# Design review: an antibody Fv against a DUF3499 family protein

Target, a DUF3499 family protein from Acidimicrobiales: MRRSCARPGCGEPAVVTLSYDYRAATVWLEPLAPEAHPMTHDLCERHAARTAPPRGWQLVMGSATPARPEPLLAS

Starting Fv, numbered sequentially along each chain: VH: QVQLVQSGAEVKKPGASVKVSCKASGYTFTDYFINWVRQATGQGLEWMGWMFPKNGITGYAQKFQGRVTMTRNTSISTAYMELSSLRSEDTAVYYCAREKPFNIIDDDDYEEVWGQGTTVTVSS VL: QSVLTQPPSVSAAPGQKVTISCSGSSSIIRNNFVYWYQQLPGTAPKLLIYSNDDRPSGIPDRFSGSKSGTSATLGITGLQTGDEADYYCGTNDTSSGNPFVFGGGTKLTVL

The two are predicted to dock like this:
């Protein structure tokens, strides 16, 4: 069974791994990691595209995720 | 009912420090970021930084690095912003604001709640 | 550039429609989610739009947000005299590392 999106009520396949670090004030969206990790979140394409970091944080994408026109954060 | 109630107006001399408090109620204080924003009279909004009450970690706007300290006391659900080496340009209304919960994946509706503001006047 | 540019003022009659623009340097709007705030005279700011186009509960759908290229837009339809306020855009600023920046604000007058 493929890993599913972590968003409650979403059943879509995960395609992105979300990770973060408070000290760097950064959220990373990267291609789905080979294995799940307790400190990360798996997201479908749609929810990855709408991921908003906290204010004063950066959002960094490791590779292109098919998404809305709103762009990726460069760090 | 979600509410942020700030401490009262302050009058300070240049070179002093000020510490503004922001008491939260009606929600789980440790689950939401607190932002601090100021606004000089007749001017726009200026973001100062964030603090996460669960672990006390902060991120400050570069302009305030070295002069601002954002803290909390979780036992009384209160956030604090302290600004040192005050100058007349620091005369402003200071707001605390509850941002979204850190849990990005678990979300219904997002709501941002602001305190009423605290006027700080720096004059000789 | 990390500075967000808004028109200093806009005006329209009750019942009409206005838009307020927010433009930035080449990548700031493109690479970041945009927020919009209303500040009624003498009050704290209030969030109208988050994540470019989402409305918090309690914000009527006559307020809308959009983003295209290097510009974001707040739309207000069915203008009411109570909409007279200052409006600010805001976004994270990738060129400055970790800060959040506000636009300079737009005063809306309802005539």
């Amino acid at each position: 069974m493929r890993r599913s999106c972590a968003r409650p009520g979403c059943g879509e396949p995960a395609v992105v791994t979300l990770s973060y670090d408070y000290r760097a004030a950064t959220v990373w969206l990267e291609p789905l990691a080979p294995e799940a990790h307790p400190m990360t979140h798996d997201l479908c394409e749609r929810h990855a595209a709408r991921t908003a970091p906290p204010r004063g944080w950066q959002l960094v994408m490791g590779s292109a995720t098919p998404a809305r026109p709103e762009p990726l954060l460069a760090s | 009912q979600v509410q942020l109630v700030q401490s009262g107006a302050e009058v300070k001399k240049p070179g002093a420090s000020v510490k503004v408090s922001c008491k939260a109620s009606g929600y789980t204080f440790t689950d939401y970021f607190i932002n601090w924003v100021r606004q000089a009279t007749g001017q726009g909004l200026e973001w100062m930084g964030w603090m996460f009450p669960k672990n006390g970690i902060t991120g400050y706007a570069q302009k305030f690095q070295g002069r601002v300290t954002m803290t909390r006391n979780t036992s009384i659900s209160t956030a604090y912003m302290e600004l040192s080496s005050l100058r007349s340009e620091d005369t402003a209304v200071y707001y605390c604001a509850r941002e979204k919960p850190f849990n990005i994946i678990d979300d219904d509706d997002y709501e941002e709640v602001w305190g009423q503001g605290t006027t700080v006047t720096v004059s000789s | 550039q990390s500075v967000l540019t808004q028109p200093p003022s806009v005006s329209a009659a009750p019942g009409q429609k206005v838009t307020i623009s927010c433009s930035g340097s080449s990548s700031i709007i493109r690479n970041n989610f945009v927020y919009w705030y209303q500040q009624l005279p003498g009050t704290a700011p209030k969030l109208l739009i988050y994540s470019n186009d989402d409305r918090p509960s309690g914000i009527p759908d006559r307020f809308s947000g959009s983003k295209s290229g290097t510009s974001a837009t707040l739309g207000i339809t069915g203008l009411q005299t109570g909409d007279e306020a200052d409006y600010y855009c805001g976004t994270n600023d990738t060129s400055s590392g970790n800060p959040f920046v506000f636009g300079g604000g737009t005063k809306l007058t309802v005539l």

All structures and binding outcomes here are predictions, and none has been tested by experiment.

## Step 1: VH asparagine 103 to proline and VH isoleucine 105 to leucine

Engineered into the starting Fv, these swaps tighten predicted binding. VH Asn103 has no lasting contact with the target, whereas proline rests against target Tyr20 and His41. VH Leu105 keeps the His41 contact and also reaches target Arg7, with packing and a backbone hydrogen bond. Nearby, VH Phe102 now meets target Thr51, and its backbone bonds to target Tyr22.

Proline's ring suits aromatic neighbours and may steady CDR-H3, although this step cannot divide the credit. Both swaps enter the working design.

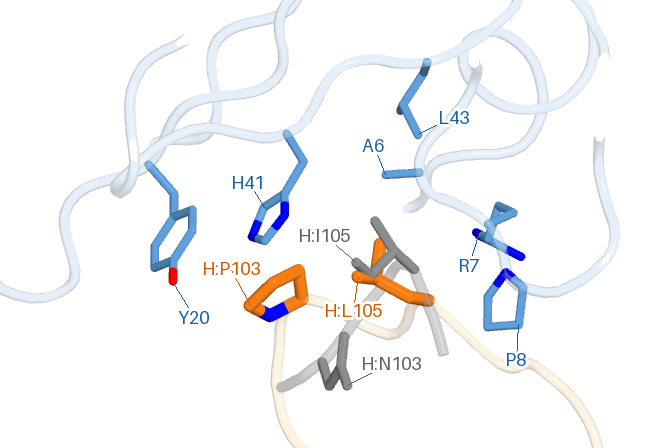
VH asparagine 103 to proline and isoleucine 105 to leucine, with old side chains gray, new ones orange, and target residues, including Arg7, Tyr20 and His41, blue. Dashes in these pictures mark polar contacts in a single prediction; a bond that most other predictions lack is treated as absent in the text.

## Step 2: VH asparagine 35 to valine

Introduce this valine and predicted binding declines. VH Asn35, in CDR-H1, only grazes target Arg55, and valine makes no steady contact. Elsewhere, VH Ile57 leaves target Tyr22, while VL picks up target Pro53 and Leu59. A branched, nonpolar side chain may fit poorly in the polar surroundings of Arg55. Asparagine stays.

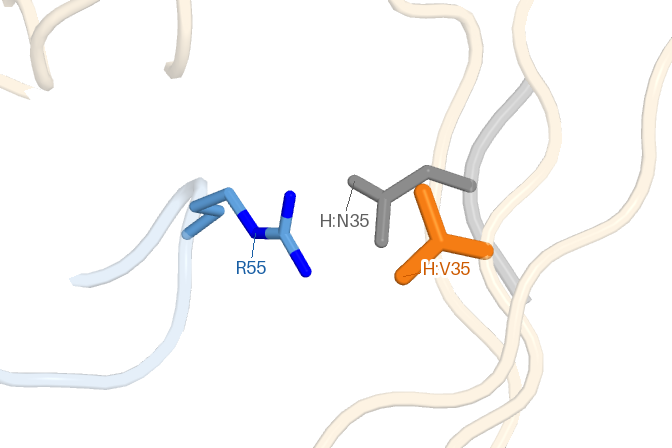
VH asparagine 35 to valine, shown with target Arg55.

## Step 3: VL phenylalanine 33 to proline

The proline variant is predicted to bind less strongly than the working design. VL Phe33, in CDR-L1, lies along target Arg50, Thr51, Ala52 and Pro53, and proline gives up that whole stretch. VH Trp47 and Phe102 lose contacts too. Proline probably lacks the reach to cover this surface and may also distort its loop. The swap is dropped.

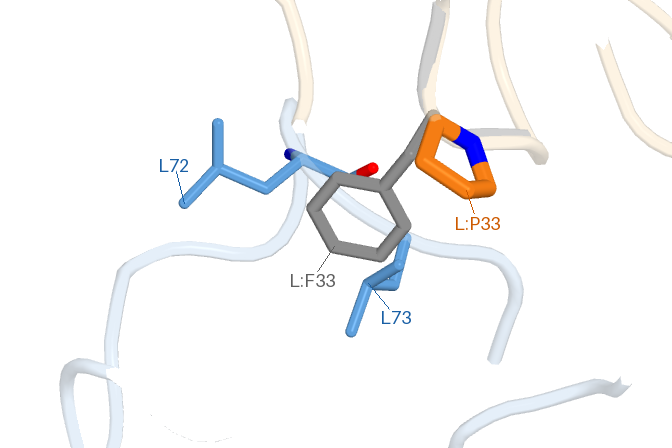
VL phenylalanine 33 to proline, with the old binder laid onto the new pose and target Leu72 and Leu73 drawn.

## Step 4: VL phenylalanine 33 to tyrosine and VL aspartate 54 to glutamate

The computed outcome of this pair is a loss of binding. VL Tyr33 still covers target Thr51 to Pro53 and hydrogen-bonds to the backbone of target Ala49 and Thr51, but trades packing against target Arg50 for Arg68. In CDR-L2, Glu54 keeps the Arg50 salt bridge and, like VL Asp53, gains one to Arg68.

The added contacts do not explain the decline, and neither swap can be blamed alone. Both are left out.

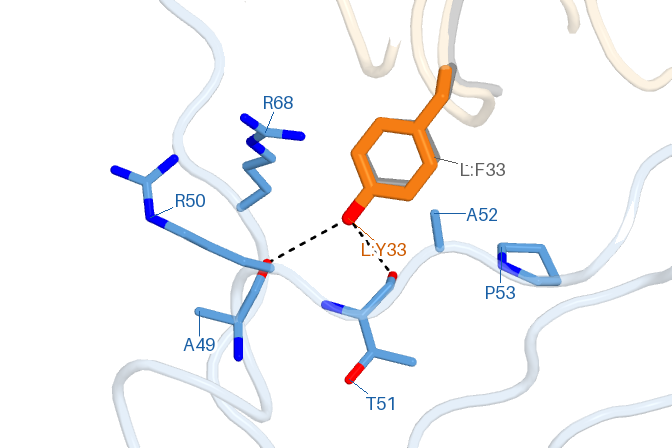
VL phenylalanine 33 to tyrosine near target Ala49 to Pro53 and Arg68, with the old binder laid onto the new pose.

## Step 5: VL phenylalanine 100 to tyrosine

With tyrosine introduced here, the predicted verdict is improvement. Either ring at this CDR-L3 position sits against target Arg55, and VH Phe102 actually loses its backbone bond to target Tyr22. A hydroxyl may suit the polar neighbourhood, but the contacts show no clear cause. VL Tyr100 joins the working design.

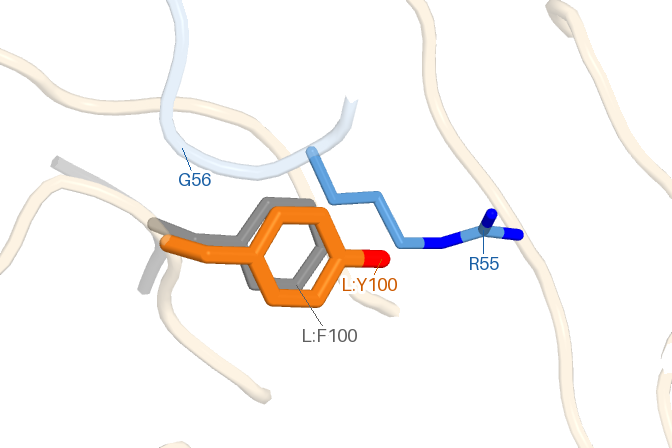
VL phenylalanine 100 to tyrosine, beside target Arg55 and Gly56.

## Step 6: VH glutamate 99 to arginine and VL aspartate 54 to glutamate

Under these swaps, the modelled interaction is heavily disfavoured. In the working design, VH Glu99 of CDR-H3 lies against target Pro54 and Arg55, holding the latter by a salt bridge and a hydrogen bond to its backbone. VL Asp54 pairs with target Arg50.

The variant cannot be placed reliably on the target, so its contacts are unknown. Repulsion between VH Arg99 and target Arg55 is a likely cause, though the VL swap may contribute. Neither is kept.

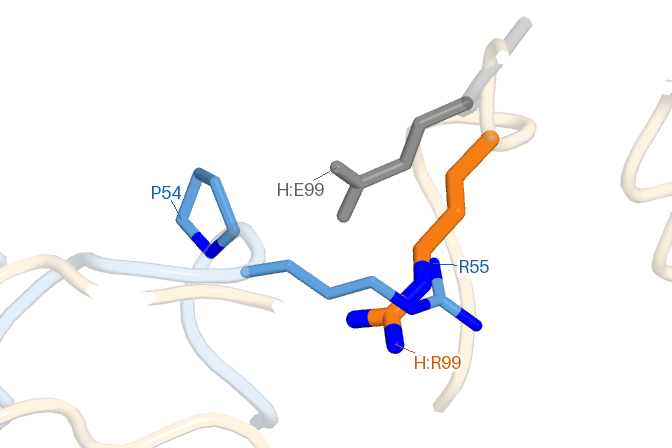
VH glutamate 99 to arginine near target Pro54 and Arg55, with the variant laid onto the earlier design's pose.

## Step 7: VH isoleucine 104 to aspartate and VH tyrosine 110 to aspartate

Built into the working design, these CDR-H3 aspartates strengthen predicted binding. VH Tyr110 offers target Arg55 a hydrogen bond, which Asp110 replaces with a salt bridge. VH Ile104 has no steady partner, and Asp104 only brushes target Arg7. The bond from the VH Phe102 backbone to target Tyr22 returns.

Both swaps put negative charge near an arginine, so better charge matching is a plausible reason. They carry forward together.

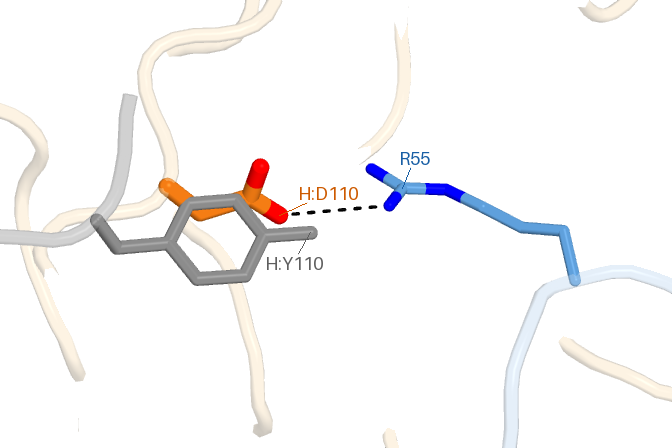
VH tyrosine 110 to aspartate, beside target Arg55.

## Step 8: VH isoleucine 57 to phenylalanine and VH leucine 105 to isoleucine

Make these swaps and you get no real shift in predicted binding. In CDR-H2, Phe57 meets target Tyr22 and Arg23 just as isoleucine does. VH Ile105 retains the contact with target His41 and the backbone bond to target Arg7, adding target Ala6. Both sites seem to tolerate these hydrophobic alternatives, unless opposing effects cancel. The working design is unchanged.

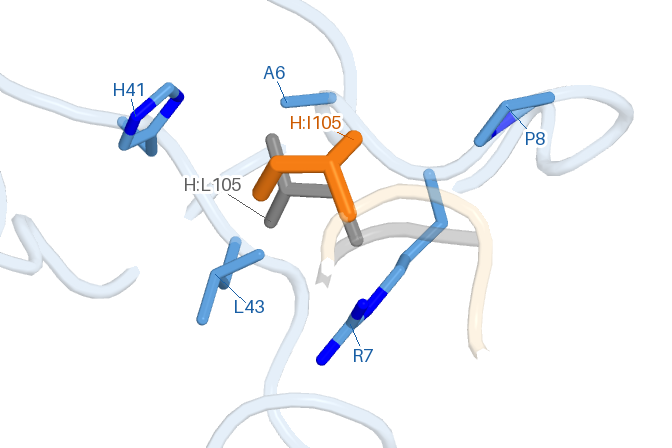
VH leucine 105 to isoleucine, among target Ala6, Arg7, Pro8, His41 and Leu43.

## Step 9: VH aspartate 106 to asparagine

In the prediction, the asparagine variant binds about as strongly as the working design. VH Asp106 skims target Pro8, and asparagine skims both Arg7 and Pro8. VH Leu105 loses its bond to target Arg7 and VL Asn92 its packing against target Arg55, without evident cost. Charge at this peripheral CDR-H3 position appears dispensable. Aspartate remains.

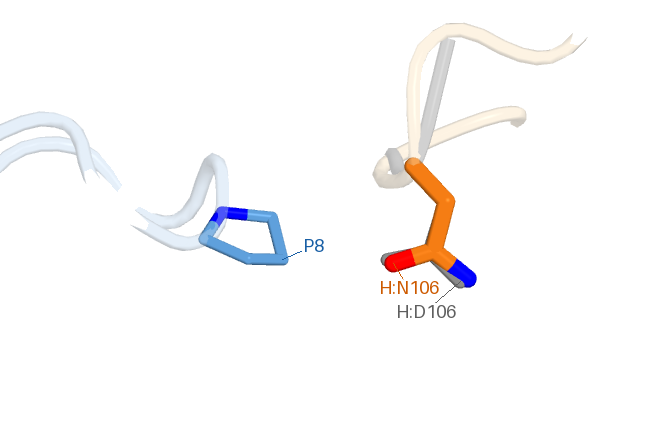
VH aspartate 106 to asparagine, near target Pro8.

## Step 10: VH threonine 30 to phenylalanine and VH asparagine 35 to valine

The result of these CDR-H1 swaps is a loss of predicted binding. Neither residue at VH position 30 engages the target, and valine again removes the faint contact with target Arg55. In CDR-H3, Phe102 loses target Tyr22 and Thr51, and the backbone bond to target Arg7 passes from VH Leu105 to Asp104. Given step 2, valine could account for the decline, leaving phenylalanine's effect unknown. Both are discarded.

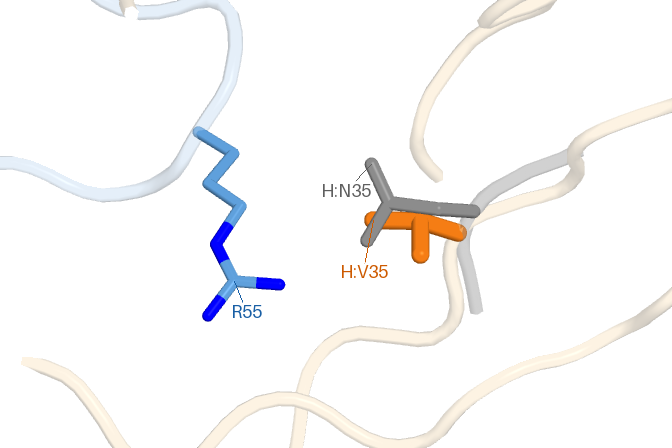
VH asparagine 35 to valine, with target Arg55 drawn.

## Step 11: VH proline 103 to alanine

If alanine goes in, the computed verdict is impaired binding. VH Pro103 nestles against target Tyr20 and His41, and alanine holds neither. Neighbouring VH Phe102 loses target Leu18, Tyr22 and Thr51, and new hydrogen bonds from VH Asp104 to target Arg7 and Ala52 do not compensate. This single swap supports a role for proline itself, probably through both packing and loop shape. Proline stays.

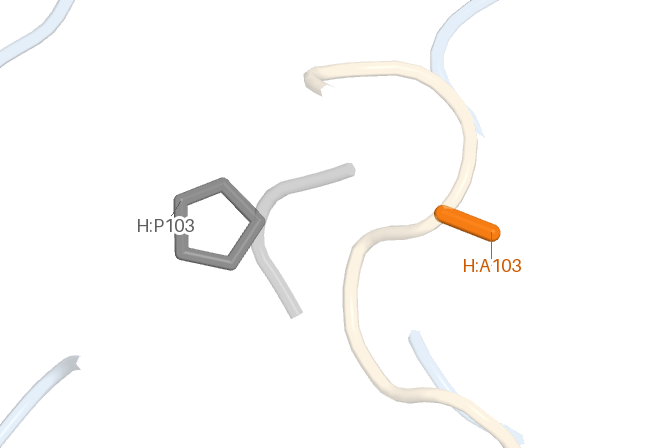
VH proline 103 to alanine, with the old binder laid onto the new pose and no target residue close enough to draw.

## Step 12: VL proline 99 to threonine

With threonine here, the interaction is expected to be essentially unaffected. Both residues make only glancing contact with target Gly56, and a new hydrogen bond from VL Asn98 to the backbone of target Ala24 brings no clear benefit. Unlike VH Pro103, this CDR-L3 proline has little packing to lose. The swap is not adopted.

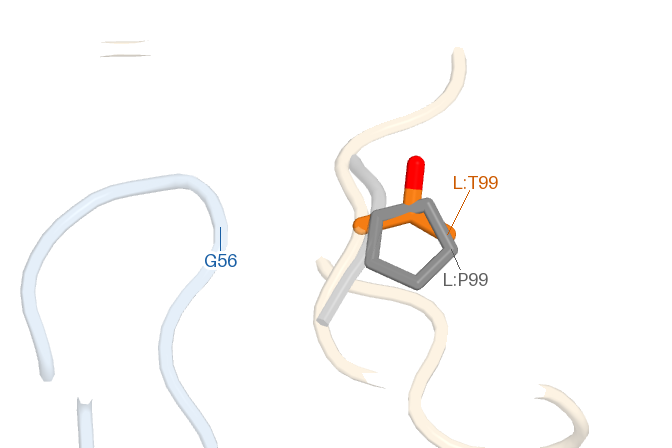
VL proline 99 to threonine, near target Gly56.

## Step 13: VL glycine 97 to proline

Placed in the working design, this proline preserves predicted binding. Neither residue makes sustained contact with the target, and the other contacts hold. CDR-L3 seems to accept a stiffer backbone here without profiting from it. Glycine is retained.

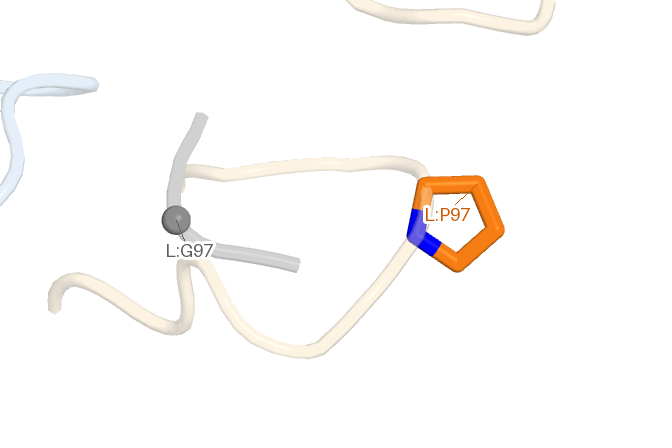
VL glycine 97 to proline, with the old binder laid onto the new pose and no target residue near enough to show.

## Step 14: VH threonine 30 to leucine and VH phenylalanine 52 to valine

Introduce this pair and modelled binding declines. VH position 30 again has no steady partner. In CDR-H2, Val52 still meets target Tyr22, but presumably covers less of it than the phenyl ring does. The backbone bonds from VH Phe102 and Leu105 disappear, as does the packing of VL Asn92 against target Arg55. Losing the aromatic ring is a plausible cause, though it is not isolated. Neither swap carries forward.

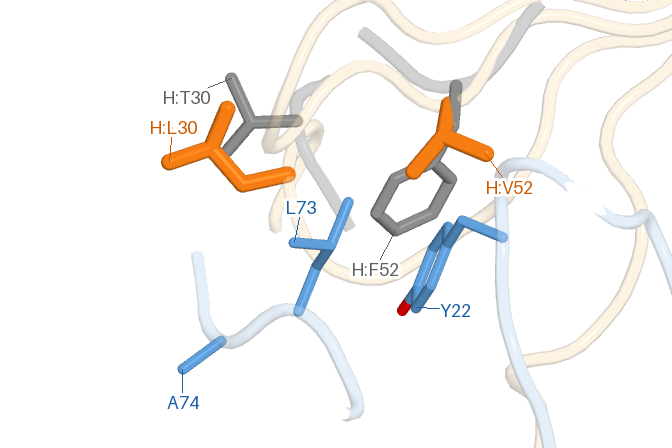
VH phenylalanine 52 to valine and threonine 30 to leucine, with target Tyr22, Leu73 and Ala74.

## Step 15: VH glutamate 112 to tyrosine

The tyrosine variant is predicted to bind about as well as the working design. In CDR-H3, Glu112 forms a salt bridge with target Arg55, whereas tyrosine leans against that arginine. The packing may offset the lost charge, or VH Glu99 and Asp110 may already supply enough. Glutamate stays.

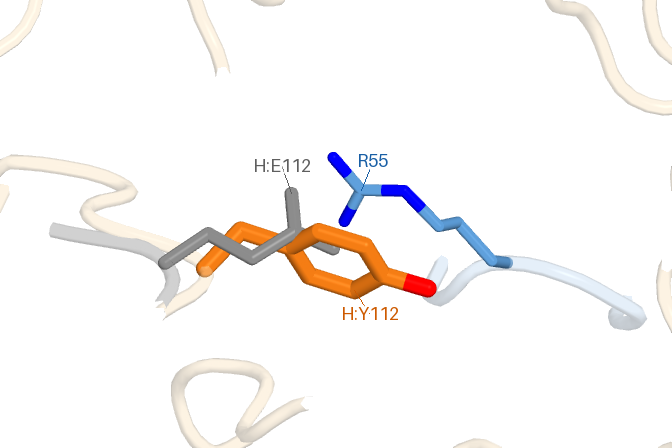
VH glutamate 112 to tyrosine, beside target Arg55.

## Step 16: VH lysine 54 to glutamate

The outcome of this swap is no real change in predicted binding. In CDR-H2, Lys54 only just reaches target Ala74, and glutamate has no steady contact. Reversing the charge probably matters little because neither residue has a charged partner on the target. Lysine is kept.

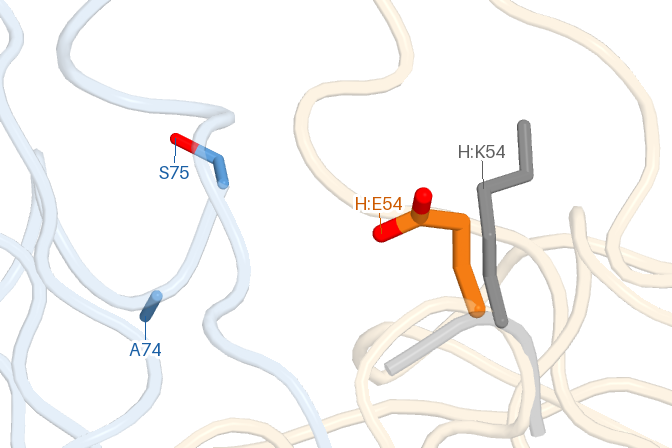
VH lysine 54 to glutamate, with target Ala74 and Ser75.

## The final design

The best design is the one reached in step 7, with VH Pro103, Asp104, Leu105 and Asp110 and VL Tyr100. Its predicted binding is far better than that of the starting Fv, and its interface is modelled with confidence.

Final Fv: VH: QVQLVQSGAEVKKPGASVKVSCKASGYTFTDYFINWVRQATGQGLEWMGWMFPKNGITGYAQKFQGRVTMTRNTSISTAYMELSSLRSEDTAVYYCAREKPFPDLDDDDDEEVWGQGTTVTVSS VL: QSVLTQPPSVSAAPGQKVTISCSGSSSIIRNNFVYWYQQLPGTAPKLLIYSNDDRPSGIPDRFSGSKSGTSATLGITGLQTGDEADYYCGTNDTSSGNPYVFGGGTKLTVL

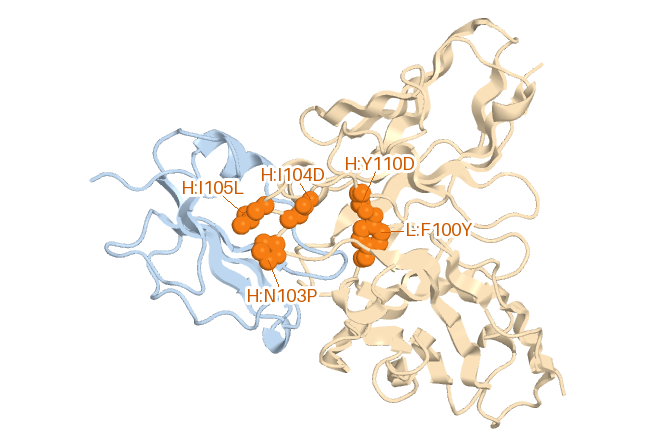
The whole final complex, with the target pale blue, the binder pale orange and side chains that differ from the start as orange spheres.

## What this target wants from a binder

The predictions favour an acidic, polar and aromatic setting for target Arg55. VH Glu99, Asp110 and Glu112 supply charge, while VL Tyr35, Tyr37 and Tyr100 line the site and VL Asn92 bonds to the nearby target backbone. VH position 112 also accepts tyrosine. Target Arg7 and Arg50 have acidic partners too, in VH Asp107 and VL Asp54 respectively.

Rings carry much of the modelled packing. VH Phe102 fits among target Leu18, Tyr20, Val27, Thr51 and Pro54, and proline is preferred to alanine at VH position 103, against target Tyr20 and His41. VH Phe33, Trp50 and Phe52 together cover target Tyr22 and Trp57, and VL Phe33 spans target Arg50 to Pro53. Sizeable hydrophobic side chains suit VH positions 57 and 105.

The predictions argue against valine at VH position 35 and proline at VL position 33. Arginine at VH position 99, valine at VH position 52 and tyrosine at VL position 33 are also suspect, though each appears only in a paired swap. Swaps at VH positions 54 and 106 and VL positions 97 and 99 change little, and extra contacts alone do not ensure better predicted binding.